Q: The target is a DUF2642 domain-containing protein from Bacteroidota: MDSRITLQVDTSFLEILESCLQQEAKVHLLIDENGLVRMEGLIDGIYKDASGTYIELKEGRRVVISTIVAVNGIFRPEYGEC

The starting minibinder is: SELEELIEELEEIVEILEILEENIDENAVPEEMLRRLRRFLRKAKEVLSLIKNGNVGGMSEEEIIEEVKKLLKQAKIFEEMIFHFIDIYADQNQ

Modelled complex:
């Protein structure tokens, strides 16, 4: 796995999420939590701690960016191969 | 049996995916995703037909179970990806 590609994908997701936060736009997510989970909502904030960067949705749901498979229809490259 | 249950589950999700492929607005999902879905459905139906007709080339039941589980995992991923785009499309057209 090329670490530069992984870092760029996480950065691109962060940029999209920051835009959605600033614009108060609904975000649509696919998350890998022992299987794919769909969720959507407004972002309350984006934070960083020892475990990594995460977002909190308005309802209090916390999502770690590294578990995100897709944001608003933009997928991690590894999901382009089914 | 475990195999019969897995086959039934795969048939059910393949039917759901076929309905989605036939009825989804082509503007709601990427064209490449539709092409990949069609290719997957063709493969899944061919494998199901081979299993049901006993044309499995000497595979053990355990090997057949693993192949069906692999197809089920792929089918569930397609379902989630397609509904992800459907949800986005629905929000754009409210």
């Amino acid at each position: 796995m090329d670490s530069r590609i992984t870092l760029q994908v996480d950065t691109s997701f962060l940029e999209i999420l920051e835009s959605c936060l600033q614009q108060e736009a609904k975000v649509h997510l696919l998350i890998d939590e022992n299987g794919l989970v769909r969720m959507e909502g407004l972002i309350d904030g984006i934070y960083k701690d020892a475990s990594g960067t995460y977002i909190e949705l308005k309802e209090g749901r916390r999502v770690v960016i590294s578990t995100i498979v897709a944001v608003n229809g933009i997928f991690r490259p590894e999901y382009g191969e089914c | 049996s475990e195999l019969e249950e897995l086959i039934e589950e795969l048939e059910e999700i393949v039917e759901i995916l076929e309905i989605l492929e036939e009825n989804i607005d082509e503007n709601a999902v990427p064209e490449e995703m539709l092409r990949r879905l069609r290719r997957f459905l063709r493969k899944a139906k061919e494998v199901l037909s081979l299993i049901k007709n006993g044309n499995v080339g000497g595979m053990s039941e355990e090997e057949i179970i693993e192949e069906v589980k692999k197809l089920l995992k792929q089918a569930k991923i397609f379902e989630e990806m397609i509904f992800h785009f459907i949800d986005i499309y629905a929000d754009q057209n409210q």

A: All structures and binding changes here are computed, and none is confirmed by measurement.

Q: What is the expected effect of M33R, in the binder's second helix?

A: It is expected to enhance binding. M33 has no steady contact, whereas arginine lies against target F75 and C82 and hydrogen-bonds to the backbone of Y79 and C82. Its long, polar-tipped side chain seems suited to this loop, and binder R36 gains contact with target E81 and C82. This design becomes the incumbent.

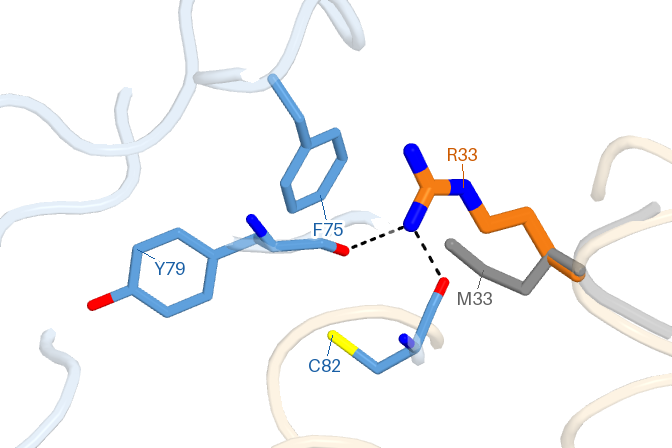
M33R near target F75, Y79 and C82, with the old side chain gray, the new one orange and target residues blue. Here and below, any dashes link polar atoms that lie close in one sampled model; the discussion ignores those that don't recur across predictions.

Q: Give a verdict on F78V, in the third helix: is it predicted to be tighter, looser or the same?

A: Looser, by prediction. Phenylalanine rests on target C82, but valine makes no steady contact, probably because it is shorter. Binder R33 also loses its hold on C82.

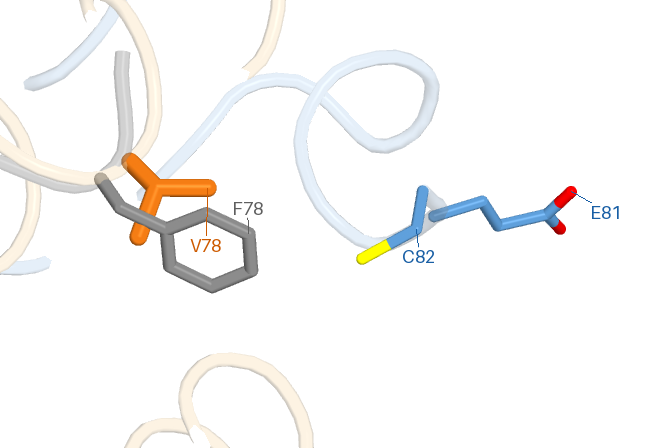
F78V beside target E81 and C82.

Q: Is R33Q with D87N expected to bind less well than the incumbent?

A: Yes, much weaker binding is predicted. The substitutions remove the arginine that grips the target loop and the charge that pairs with target R38. The variant cannot be placed reliably, so its contacts and each substitution's share are unknown.

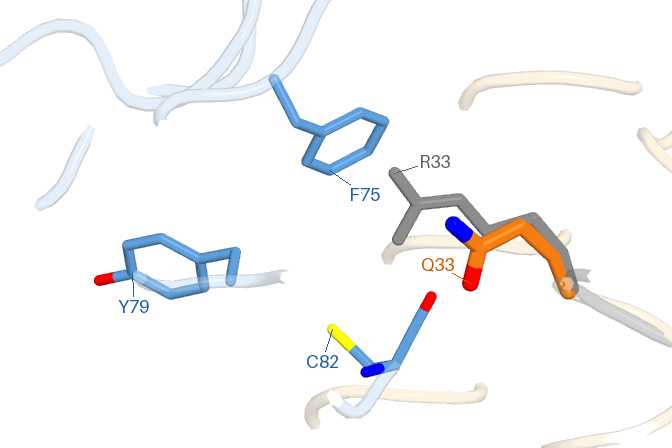
R33Q, overlaid on the earlier design's pose, near target F75, Y79 and C82.

Q: Is the binder predicted to be worse after F85H with I88K?

A: Yes, it is predicted to bind far worse. In the incumbent, F85 sits against target G73 and F75, and I88 against H28 and N72. More polar side chains may suit these patches poorly, but the pose is uncertain and neither substitution can be singled out.

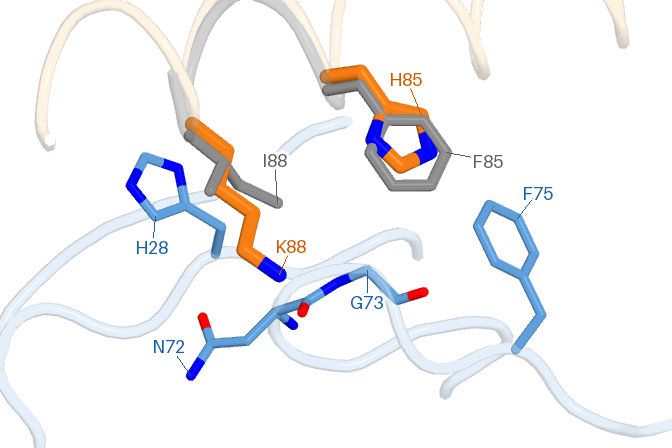
F85H and I88K, overlaid on the earlier design's pose, near target H28, N72, G73 and F75.

Q: What is F78V with F85Y expected to do to binding?

A: It is expected to diminish it. Tyrosine keeps the contacts with target G73 and F75 and adds a hydrogen bond to the G73 backbone. V78 reaches target C82 here, yet binder R33 and R36 lose it. Since F78V alone is also unfavorable, tyrosine need not be at fault.

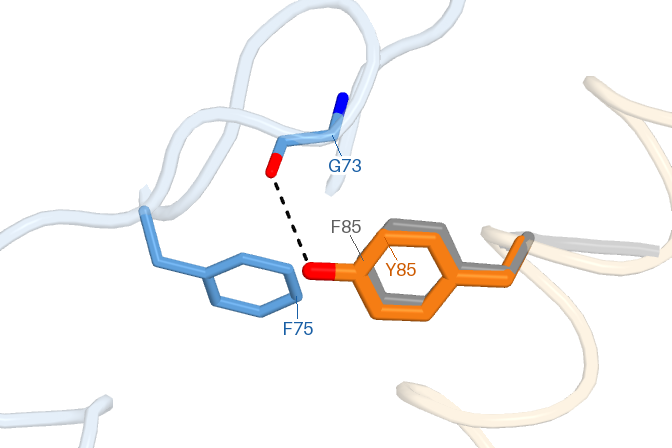
F85Y beside target G73 and F75.

Q: Is the modelled binding tighter, looser or the same with I77V?

A: About the same, as modelled. Valine keeps isoleucine's contacts with target L36 and C82 and also meets Y79, so the extra carbon appears dispensable. The incumbent stays.

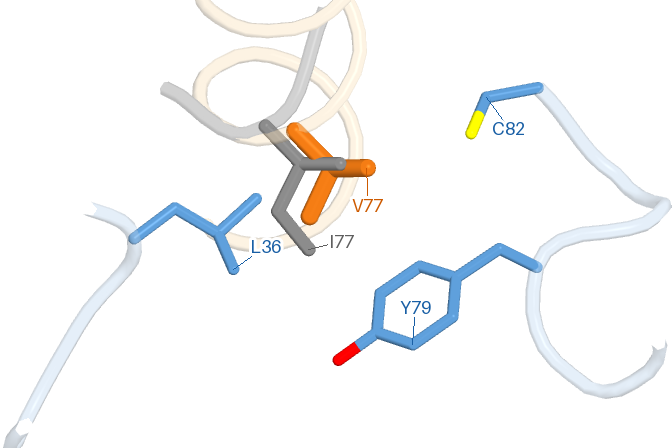
I77V among target L36, Y79 and C82.

Q: Is weaker binding predicted for R33Q with I77Y?

A: Yes, weaker binding is expected. Glutamine only grazes target F75 and lacks arginine's backbone hydrogen bonds. Tyrosine keeps target L36 and reaches F75, Y79 and G80, but leaves C82. Binder R36 also loses target E81 and C82, and binder H84 loses L30. Giving up arginine plausibly costs something, though the two effects cannot be separated.

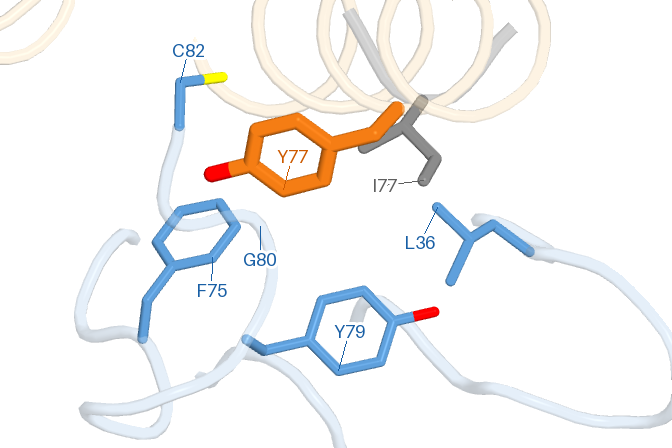
I77Y among target L36, F75, Y79, G80 and C82.

Q: Is D91R computed to make a worse binder than the incumbent?

A: Yes, far worse in the prediction. Aspartate, late in the third helix, forms a salt bridge with target K26 and a hydrogen bond with H28. Arginine loses both and puts a positive charge beside K26, which likely outweighs any relief from removing an acid near target E40.

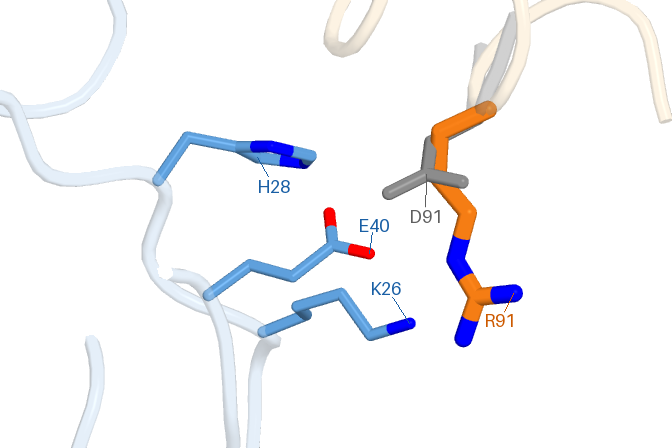
D91R near target K26, H28 and E40.

Q: What is the expected effect of R36E, in the second helix?

A: It is expected to diminish binding. Arginine hydrogen-bonds to the backbone of target G80 and lies against E81 and C82. Glutamate cannot donate that bond and merely brushes G80 and C82. Binder R33 also loses target C82, and binder H84 loses L30.

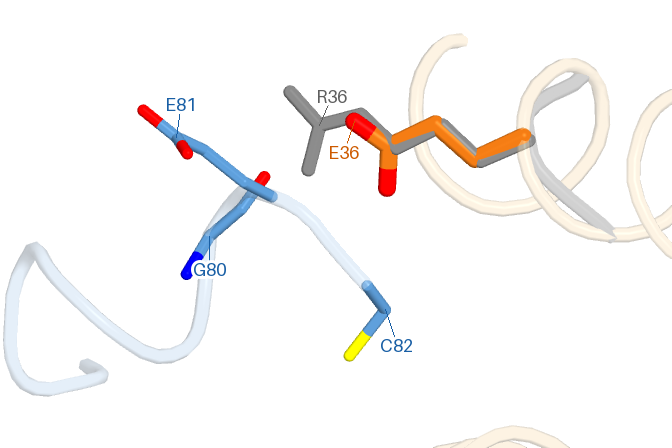
R36E beside target G80, E81 and C82.

Q: What is the verdict on H84A?

A: Much looser, by prediction. Histidine nestles among target H28, L29, L30, A70 and F75 and hydrogen-bonds to the G73 backbone. Alanine, probably too small to fill this space, only skims target R38. Binder R36 and F85 lose contacts while binder E32 and R33 meet target I5, suggesting a shifted pose.

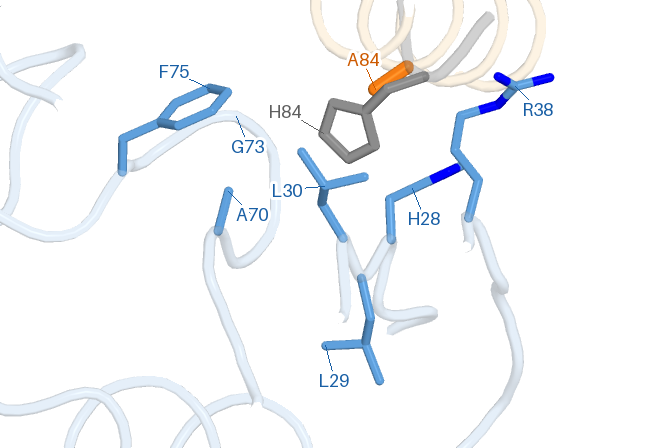
H84A among target H28, L29, L30, R38, A70, G73 and F75.

Q: Is E80Q with I86L expected to bind less well?

A: No, better binding is predicted. Glutamine stays against target L36 and replaces glutamate's salt bridge to R38 with a hydrogen bond. Neither residue at binder position 86 contacts the target steadily. A neutral amide may be easier to bury beside a leucine, but neither substitution is isolated. Both enter the incumbent.

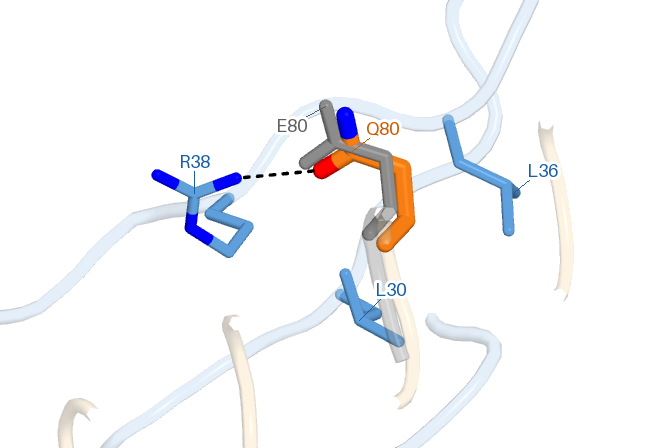
E80Q near target L30, L36 and R38.

Q: Is this new incumbent predicted to be a worse binder after F78V?

A: Yes, it is computed to bind worse. Phenylalanine's packing against target C82 dwindles to a glancing touch, again suggesting that valine is a poor stand-in for the ring.

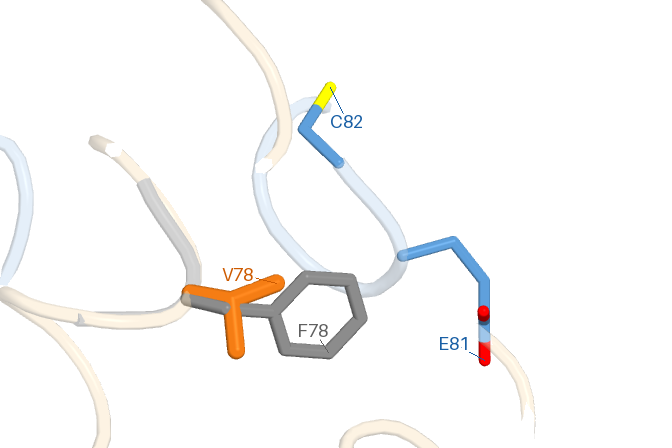
F78V near target E81 and C82.

Q: What effect is expected from I77N?

A: It is expected to enhance binding. Isoleucine here touches target L36, Y79 and C82. Asparagine keeps only L36 but hydrogen-bonds to its backbone, which a hydrocarbon side chain cannot do. Binder K73 gains a hydrogen bond to target N34, and binder Q80 gains packing and a backbone bond at R38.

These gains seem to outweigh the losses: binder R33 and R36 give up their bonds to target Y79 and G80, respectively, and binder H84 leaves A70. I77N is carried forward.

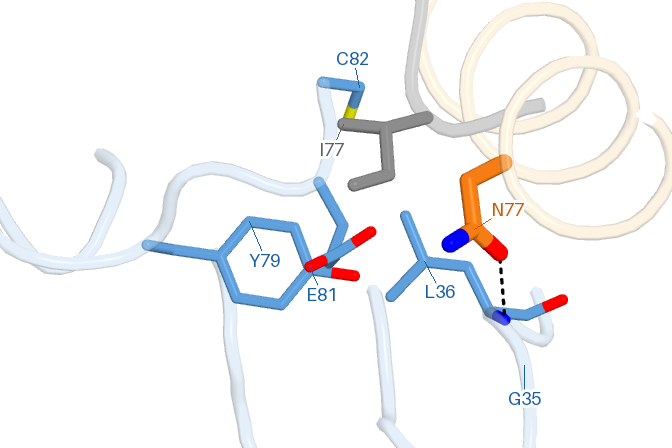
I77N near target G35, L36, Y79, E81 and C82.

Q: Is F78Y predicted to be tighter, looser or the same?

A: About the same, as modelled. Tyrosine keeps an aromatic ring against target C82, and its hydroxyl brings no evident benefit. F78 stays.

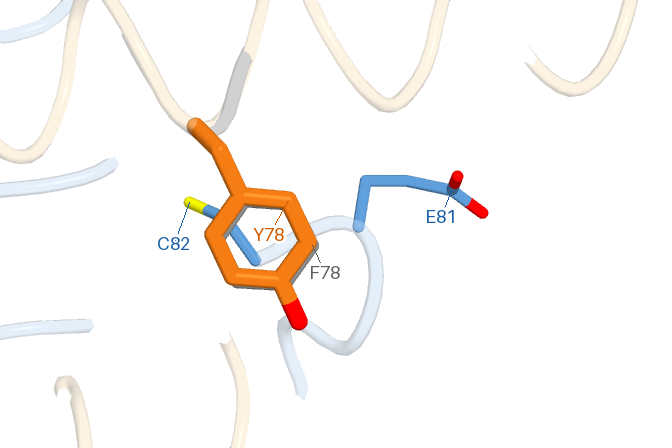
F78Y beside target E81 and C82.

Q: Is weaker binding expected from F78V now that N77 is present?

A: Yes, weaker binding is predicted. Position 78 loses steady contact with target C82, and binder R33 loses its hydrogen bond to that residue. Binder H84 gains contact with target F75, apparently too little to compensate.

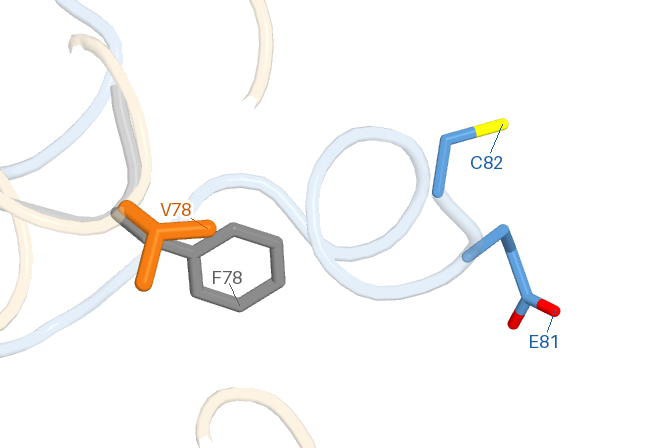
F78V alongside target E81 and C82.

Q: Is the binder expected to be worse after D87E?

A: No, it is predicted to bind about the same. Both acids form a salt bridge with target R38 and sit near the like charge of E40. The longer glutamate adds packing against R38 without clear gain, so D87 stays.

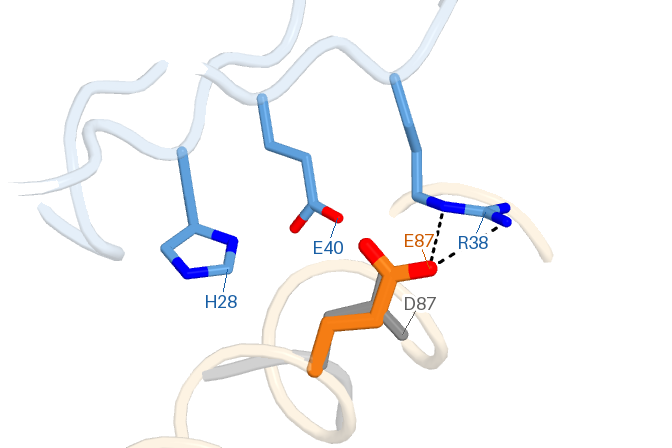
D87E near target H28, R38 and E40.

Q: Which design is best overall?

A: The one carrying M33R, I77N, E80Q and I86L. It is predicted to bind far better than the start, with a confidently modelled interface: SELEELIEELEEIVEILEILEENIDENAVPEERLRRLRRFLRKAKEVLSLIKNGNVGGMSEEEIIEEVKKLLKQAKNFEQMIFHFLDIYADQNQ

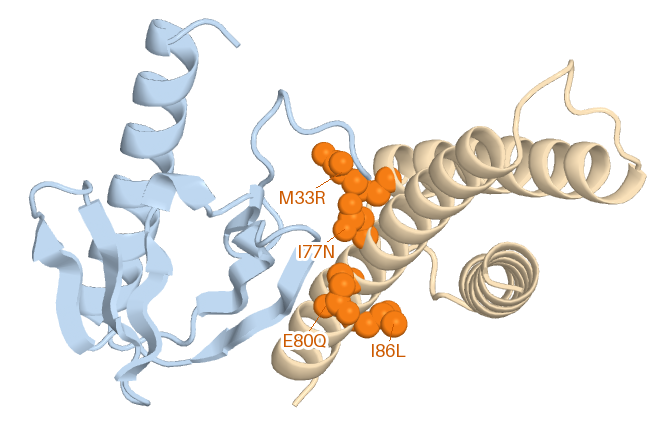
The final complex, with the target pale blue, the binder pale orange and side chains that differ from the start as orange spheres.

Q: What does this target want from a binder?

A: Along the binder's third helix, the predictions favor histidine at 84 against target H28, L29 and L30, an aromatic ring at 78 against C82, and aspartate at 91 facing K26. Either acid serves at 87, opposite target R38. Asparagine at 77 suits the backbone of target L36, and glutamine at 80 suits R38, though its support comes only alongside I86L. Nonpolar F85 and I88 appear worth keeping, on evidence from paired substitutions. From the second helix, arginines at 33 and 36 are favored for bonding to the backbone of the target's Y79–C82 loop.

The predictions disfavor alanine at 84, valine at 78, glutamate at 36 and arginine at 91, as well as the pairs R33Q with D87N, R33Q with I77Y, and F85H with I88K.